# A minibinder at the tryptophan of a methionine sulfoxide reductase

A tryptophan sits in a loop of this bacterial peptide-methionine (R)-S-oxide reductase, offering its broad indole ring to a helical minibinder of 66 residues. All structures here are computed, and each reported effect rests on a prediction of the interface, not a measurement.

Target sequence: MKRRHFIQQVLTAATAVWAGAARAAAKPDWKQLLPPAAYAVLFEEDTEPPYTSPLLNEHRPGHFVCAACYQPLFDAATKYESGTGWPSFFRPLPDAVATQRDFKLLVPRTEYHCSHCGGHQGHVFDDGPAPTGLRYCNNGVALHFVPREQPLPVLRG

Starting binder: QPILRRARRLIREMAAADRANDARAFRRALREFLRVTGQEELFRGLVLTPETRHRLADRLARIFLQ

Predicted complex (target, then binder):
Amino acid sequence: MKRRHFIQQVLTAATAVWAGAARAAAKPDWKQLLPPAAYAVLFEEDTEPPYTSPLLNEHRPGHFVCAACYQPLFDAATKYESGTGWPSFFRPLPDAVATQRDFKLLVPRTEYHCSHCGGHQGHVFDDGPAPTGLRYCNNGVALHFVPREQPLPVLRG
Amino acid sequence: QPILRRARRLIREMAAADRANDARAFRRALREFLRVTGQEELFRGLVLTPETRHRLADRLARIFLQ
Repeated sequence: MKRRHFIQQVLTAATAVWAGAARAAAKPDWKQLLPPAAYAVLFEEDTEPPYTSPLLNEHRPGHFVCAACYQPLFDAATKYESGTGWPSFFRPLPDAVATQRDFKLLVPRTEYHCSHCGGHQGHVFDDGPAPTGLRYCNNGVALHFVPREQPLPVLRG
Repeated sequence: QPILRRARRLIREMAAADRANDARAFRRALREFLRVTGQEELFRGLVLTPETRHRLADRLARIFLQ
């Protein structure tokens, strides 16, 4: 009886530690947390229609964060009007995005995604303004705007 | 590529003309786009309604601008 009770306590304690560590490392269920259009862009590499994002009219100082994990991606000061119908930026925050070549269309493009969660954001082009000459063309549903006066949200995932 | 940058500028012009419901500006930009991309023969006999202009502008923007 004492040996069986001791073994159960050891197994229970090991399970609790393992379960706690697993819970802390668990990734969010993005499909349940995100609106369908945002999930389709971030994790199925869809593209929102041009001229549909409310962020086209967002001009306040602040940050644009990943809609999935809340990692800051762009300072609002880098946002500009590109005439494309998508929110556009000439520079991301340091280390905020990662890139890959994209051969889905006739002309190769450079895709970029959130470096924290891997969620797709858009493509970068060389037709942007000074100082970088770059245009980070972003899907608005993949972003949240955080005004300067508000604290940045806590990372999730 | 200068040709690709020119094509992208013309697609932006088409998108602006579509939003303004400016059929003449749209047709002019489309013809030049087809000429620059070597497809000018597609322009002959083309009939553009407001709906077809919108669909074409949307599709070209998704391919070349995003």

The tryptophan is the target's Trp86. Binder helix 4 lies against it and leads to the terminal Gln66, while helix 1 runs past the target's Tyr51, Phe125 and Asp127. Every substitution is in the binder, and each variant is compared with the reference, the best design so far.

## The two contact helices

Arg12 to Phe and Phe64 to Ile are evaluated together, and they badly hurt predicted binding. In the reference, Arg12 forms a salt bridge with the target's Asp127, and Phe64 only grazes the target's Phe125. The variant has no reliable pose. Losing the charge pair is a plausible cause, but the substitutions cannot be separated.

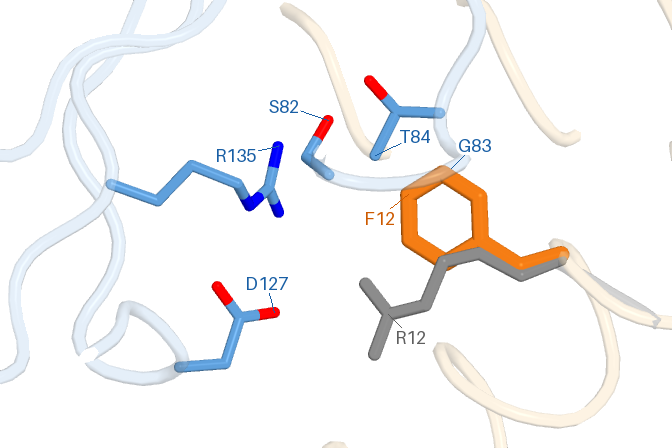
Arg12 to Phe, laid onto the earlier pose near the target's Thr84, Asp127 and Arg135, with the old side chain gray, the new one orange and target residues blue. Here and below, any dashes link polar atoms that lie close in one sampled model; the text goes by what most predictions agree on, which may be fewer bonds.

Following Ala15 to Met and Arg62 to Gln, predicted binding is enhanced. Ala15 scarcely reaches the target's Tyr51, whereas the longer methionine rests on both Tyr51 and Pro50. Gln62 keeps arginine's contact with Trp86, gives up the target's Thr47 and Pro49, and gains a backbone hydrogen bond to its Arg109. Either substitution could be responsible, and both enter the reference.

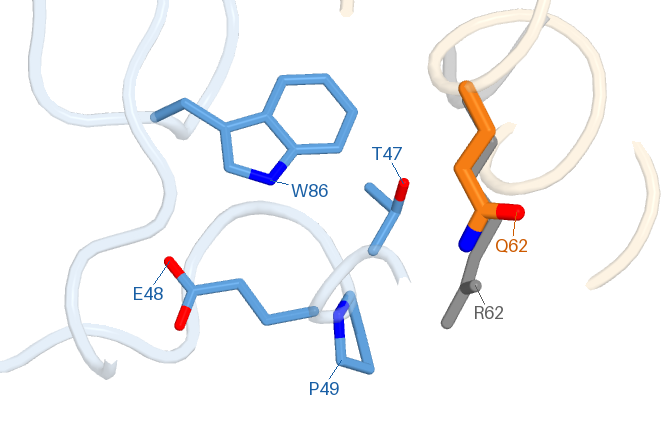
Arg62 to Gln beside the target's Thr47, Pro49 and Trp86.

Leu65 to Asn is classed as affinity-reducing in the prediction. Both residues lie against the target's Thr84 and hydrogen-bond through the backbone to its Arg135. With those contacts intact, the likely cost is putting a polar amide where a hydrocarbon fits better.

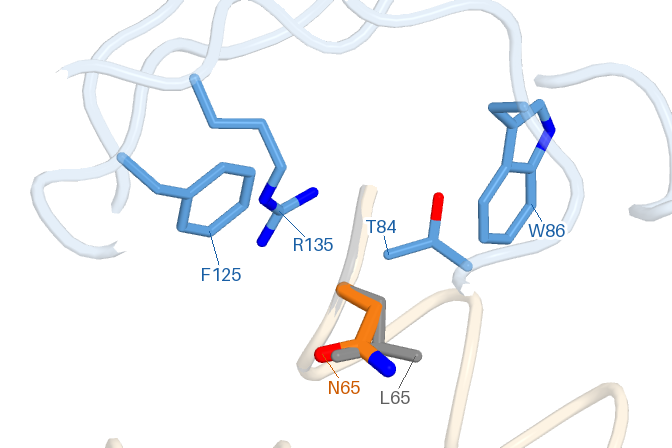
Leu65 to Asn among the target's Thr84, Trp86, Phe125 and Arg135.

Introducing Arg12 to Gln and Leu65 to Asp sharply lowers the expected affinity, and no dependable pose emerges. Glutamine cannot reproduce the salt bridge to the target's Asp127, and aspartate puts a charge where leucine covered the target's Thr84. Both may contribute.

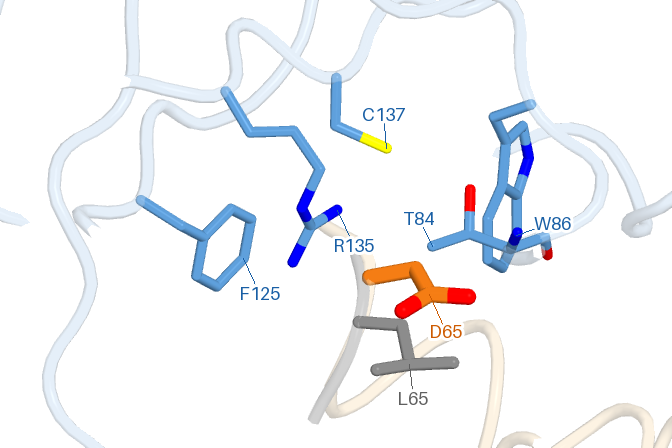
Leu65 to Asp, laid onto the earlier pose near the target's Thr84, Trp86 and Arg135.

## The margins and the terminal residue

Given Ile11 to Val in helix 1 and Asn21 to Asp in the following loop, the binder is predicted to bind better. Neither position touches the target consistently, before or after, so the contacts offer no explanation. Both substitutions are carried forward.

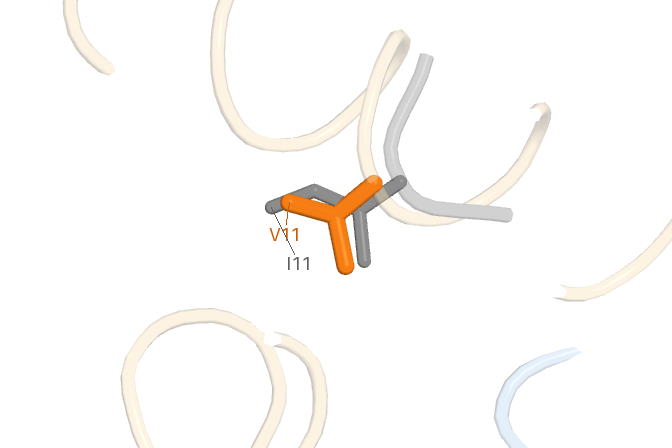
Ile11 to Val, with no target residue near enough to draw.

When evaluated, Gln66 to Met neither helps nor hurts predicted binding appreciably. Both side chains nestle against the target's Thr47, Trp86 and Cys137. Methionine loses the amide's hydrogen bonds to the target's His123 and Cys137 backbone but reaches its Asn138 and Asn139, so extra packing may offset the loss. The reference keeps glutamine.

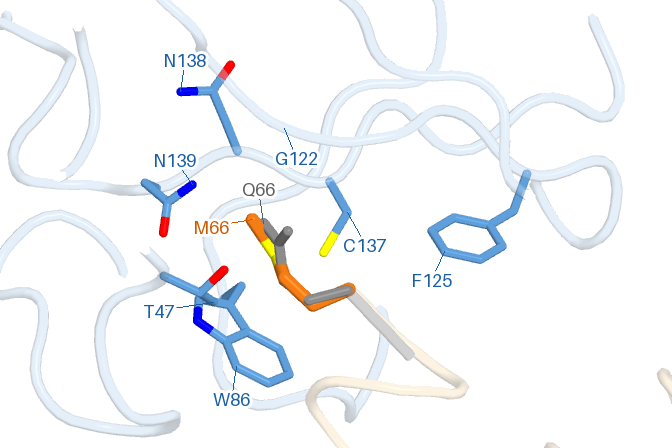
Gln66 to Met among the target's Thr47, Trp86, Cys137, Asn138 and Asn139.

After Leu4 to Met and Arg19 to Val, modelled binding is reduced. Methionine takes over leucine's contact with the target's Val107, but the short valine loses arginine's hold on the target's Tyr51. That loss may explain the result, which new salt bridges from binder Arg5 and Arg8 to the target's Asp126 do not prevent.

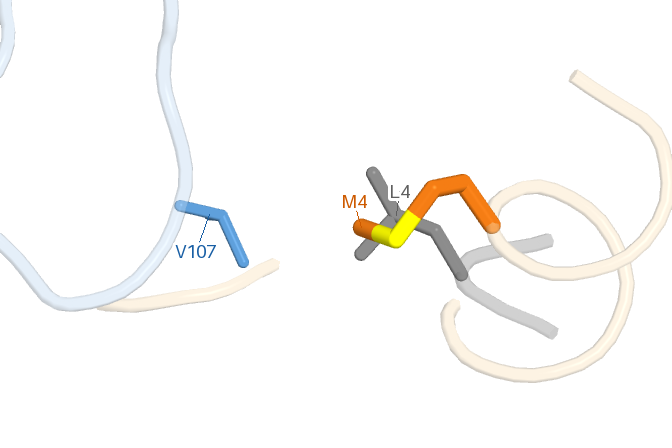
Leu4 to Met next to the target's Val107.

The variant with Arg19 to Lys and Gln62 to Asp is classed as strongly affinity-reducing in the prediction. Lys19 keeps the charge but only brushes the target's Tyr51. Asp62 leaves Trp86 and hydrogen-bonds to the target's Thr47. Both positions thus give up contact with an aromatic ring, which may outweigh the new bond.

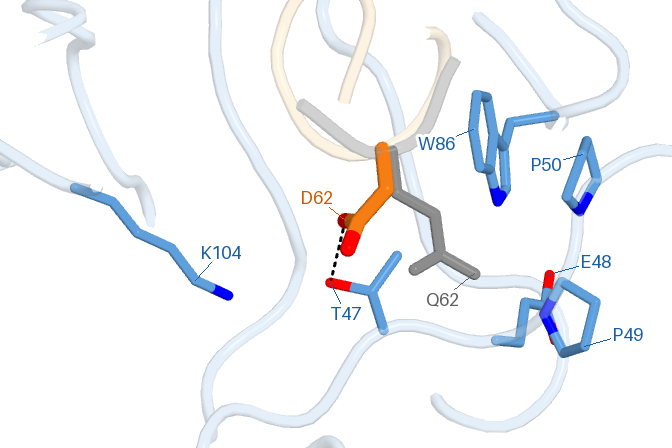
Gln62 to Asp near the target's Thr47, Pro49 and Trp86.

Introducing Arg19 to Met and Gln66 to Trp greatly lowers the computed affinity, leaving no trustworthy pose. An indole may be too bulky for the space that glutamine occupies by the target's Thr47 and Cys137. The loss of the arginine beside the target's Tyr51 could also matter.

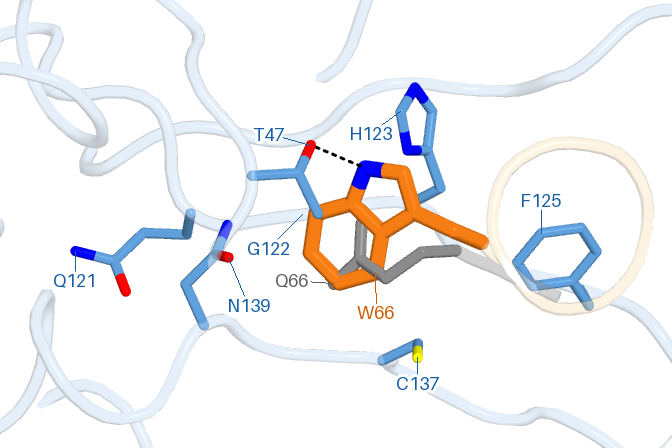
Gln66 to Trp near the target's Thr47, His123, Phe125 and Cys137.

## Helix 4 beside the target's Thr84

With Ile63 to Tyr and Leu65 to Glu, the binder is expected to bind far worse. Tyr63 stays on the target's Leu105 and adds a hydrogen bond to the backbone of its Leu106. Glu65 reaches Trp86 and pairs with the target's Arg135, but also approaches the like-charged Asp127. Repulsion and the cost of shielding a carboxylate from water may outweigh these gains, and binder Met15 also leaves the target's Pro50 and Tyr51.

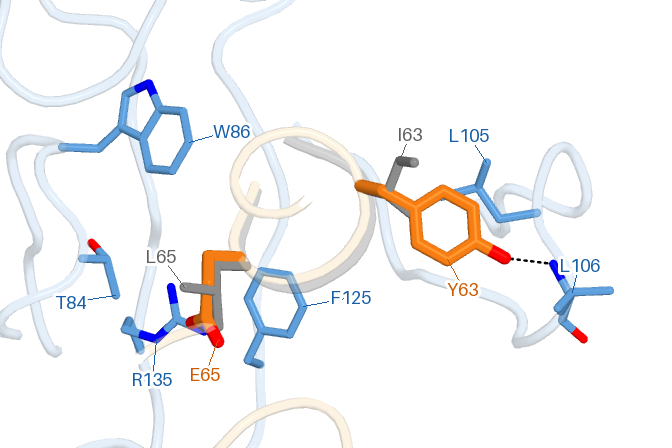
Leu65 to Glu and Ile63 to Tyr, with the target's Thr84, Trp86, Leu105, Leu106 and Arg135.

Evaluated alone, Leu65 to Ala severely hurts predicted binding, and the model cannot place the binder with confidence. Alanine favors helices and can still offer the backbone bond to the target's Arg135, so the missing side-chain bulk against the target's Thr84 is the probable cause.

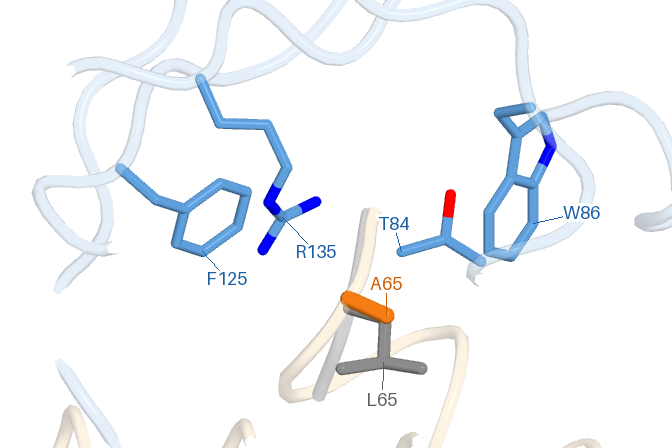
Leu65 to Ala near the target's Thr84, Trp86 and Phe125.

Following Arg12 to Lys and Leu65 to Phe, predicted binding is greatly reduced. Lys12 retains a hydrogen bond to the backbone of the target's Ser82 but not the salt bridge to Asp127. Phe65 keeps leucine's contacts, while binder Leu4 and Arg8 come away from the target's Val107 and Phe125. The larger ring may displace helix 1, though the lysine could do so too.

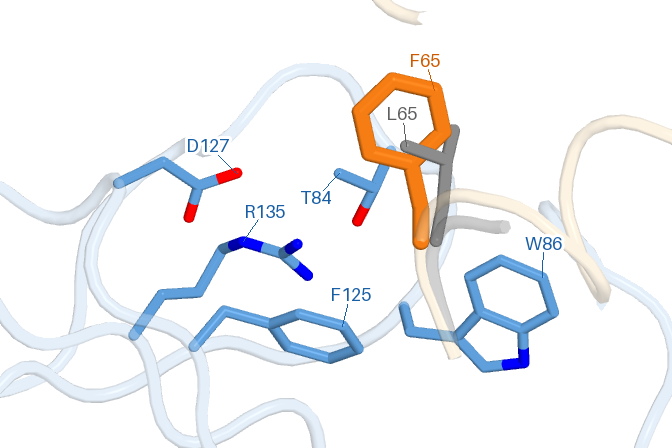
Leu65 to Phe among the target's Thr84, Trp86, Phe125, Asp127 and Arg135.

Leu65 to Ile is classed as affinity-enhancing in the prediction. Isoleucine keeps the contacts with the target's Thr84 and Arg135 and also meets Trp86. Binder Gln62 now hydrogen-bonds to the target's Thr47 backbone and Ile63 reaches its Val107, although Leu4 and Met15 lose contacts in helix 1. Moving the branch closer to the backbone appears to seat helix 4 better at the same size. Ile65 joins the reference.

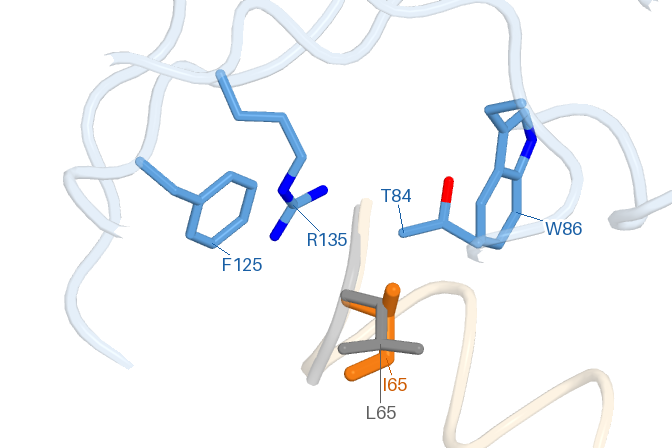
Leu65 to Ile among the target's Thr84, Trp86, Phe125 and Arg135.

Introducing Ala16 to Arg and Ile65 to Leu lowers the modelled affinity. Position 16 makes no lasting contact with either side chain. Leucine loses Trp86, and binder Gln62 and Ile63 release the target's Thr47 and Val107. This mirrors the previous variant and points to position 65, although Arg16 is not tested alone.

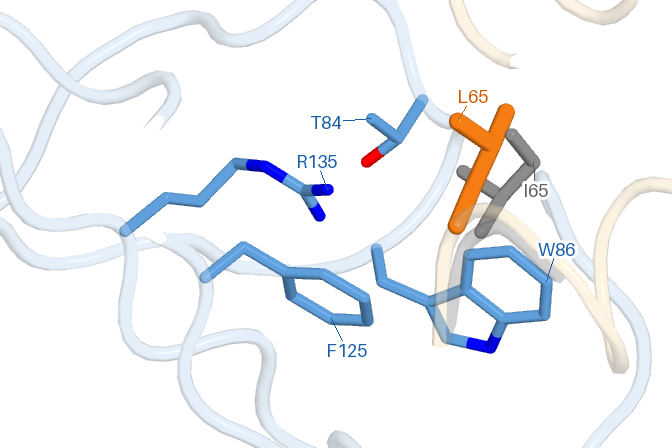
Ile65 to Leu near the target's Thr84, Trp86 and Arg135.

## Around the target's Thr47, and binder helix 2

Given Ile63 to Val and Gln66 to His, the binder is predicted to bind much worse. Val63 still touches the target's Leu105 and Val107 but loses its backbone bond to Arg109. His66 hydrogen-bonds to the target's Asn139 instead of the Cys137 backbone, and binder Gln62 loses its bond to Thr47. A rigid ring may fit less well than a flexible chain, but the individual effects are unresolved.

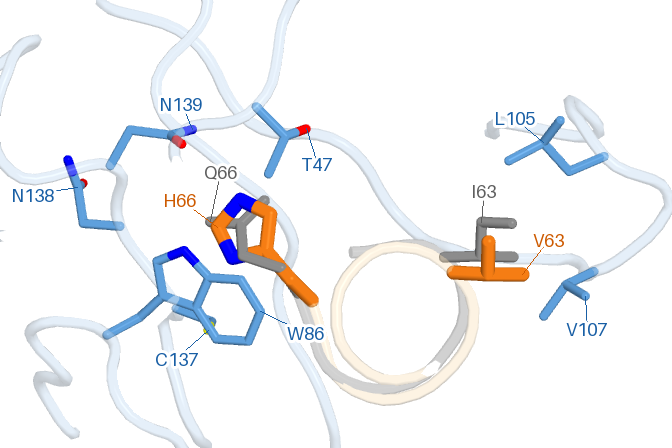
Gln66 to His and Ile63 to Val, with the target's Thr47, Trp86, Leu105, Val107, Cys137 and Asn139.

Evaluating Gln62 to Glu shows that it hurts predicted binding. Glutamate has nearly the same shape but cannot donate the hydrogen bond to the target's Thr47 backbone. It also leaves Trp86 and lies near the target's negative Asp46. Together with the aspartate variant, this suggests that acids suit the position poorly.

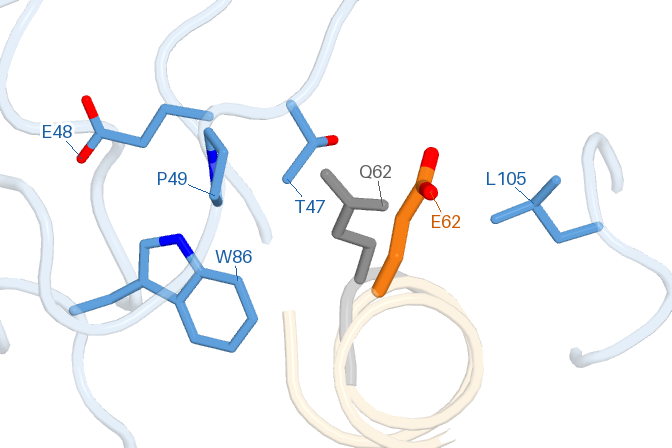
Gln62 to Glu near the target's Thr47, Glu48, Trp86 and Leu105.

After Arg24 to Glu and Ile65 to Leu, computed binding is reduced. Position 24, in helix 2, has no persistent target contact in either form. Leucine again loses Trp86, along with the bond from binder Gln62 to the target's Thr47 backbone and the contact of Ile63 with its Val107.

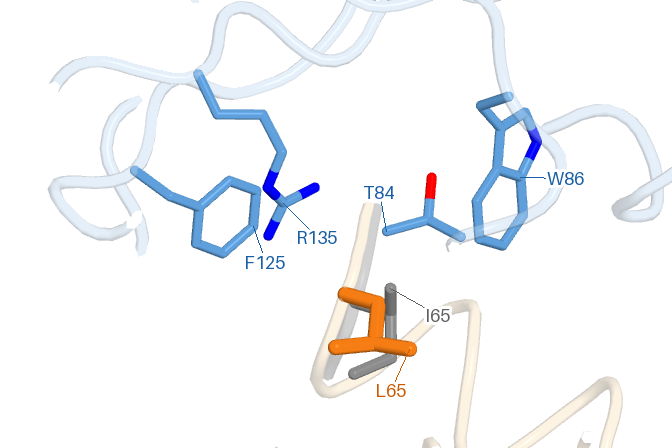
Ile65 to Leu among the target's Thr84, Trp86, Phe125 and Arg135.

Arg24 to Glu alone is classed as roughly affinity-neutral in the prediction and is not retained. The reversed charge makes no stable contact with the target, so the preceding loss most likely comes from leucine at position 65.

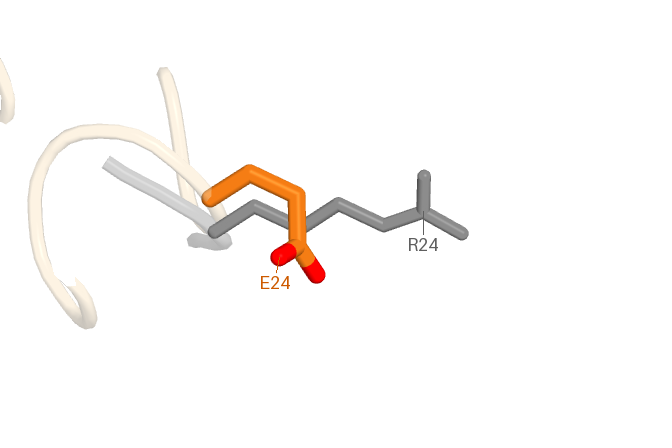
Arg24 to Glu, with no target residue close enough to show.

## What the site asks of a binder

The best design combines Ile11 to Val, Ala15 to Met, Asn21 to Asp, Arg62 to Gln and Leu65 to Ile. Its interface is modelled with confidence, and it is predicted to bind far better than the starting binder.

Final binder: QPILRRARRLVREMMAADRADDARAFRRALREFLRVTGQEELFRGLVLTPETRHRLADRLAQIFIQ

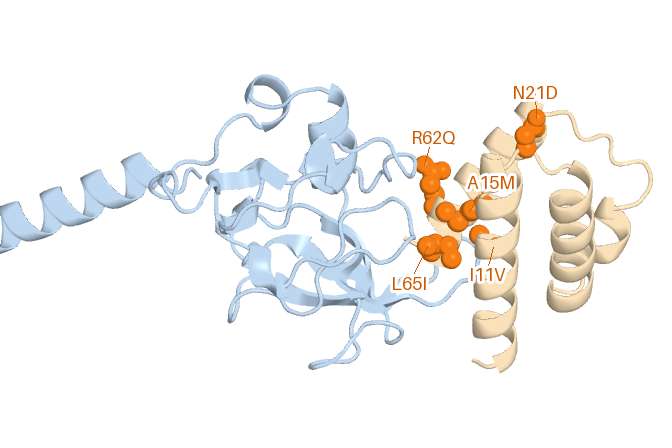
The final complex, with the target pale blue, the binder pale orange and the side chains that differ from the start as orange spheres.

The predictions favor a binder that gathers Ala61, Gln62, Ile65 and Gln66 around the target's Trp86. Position 65 calls for a medium-sized aliphatic side chain, with isoleucine ahead of leucine. Alanine and asparagine fare worse, as do the paired variants containing acids or phenylalanine. Position 62 favors a neutral amide that can donate a hydrogen bond to the target's Thr47 backbone, and acids are best avoided. Position 66 accepts flexible glutamine or methionine, while both variants with rings there fare badly. Ile63 supplies nonpolar contact with the target's Leu105 and Val107.

In helix 1, the predictions favor keeping Arg12 paired with the target's Asp127 and Arg19 against its Tyr51, although each is only ever replaced alongside another substitution. Throughout the site, close packing appears to matter more than added charge pairs, so a new salt bridge that costs nonpolar contact is a trade to avoid.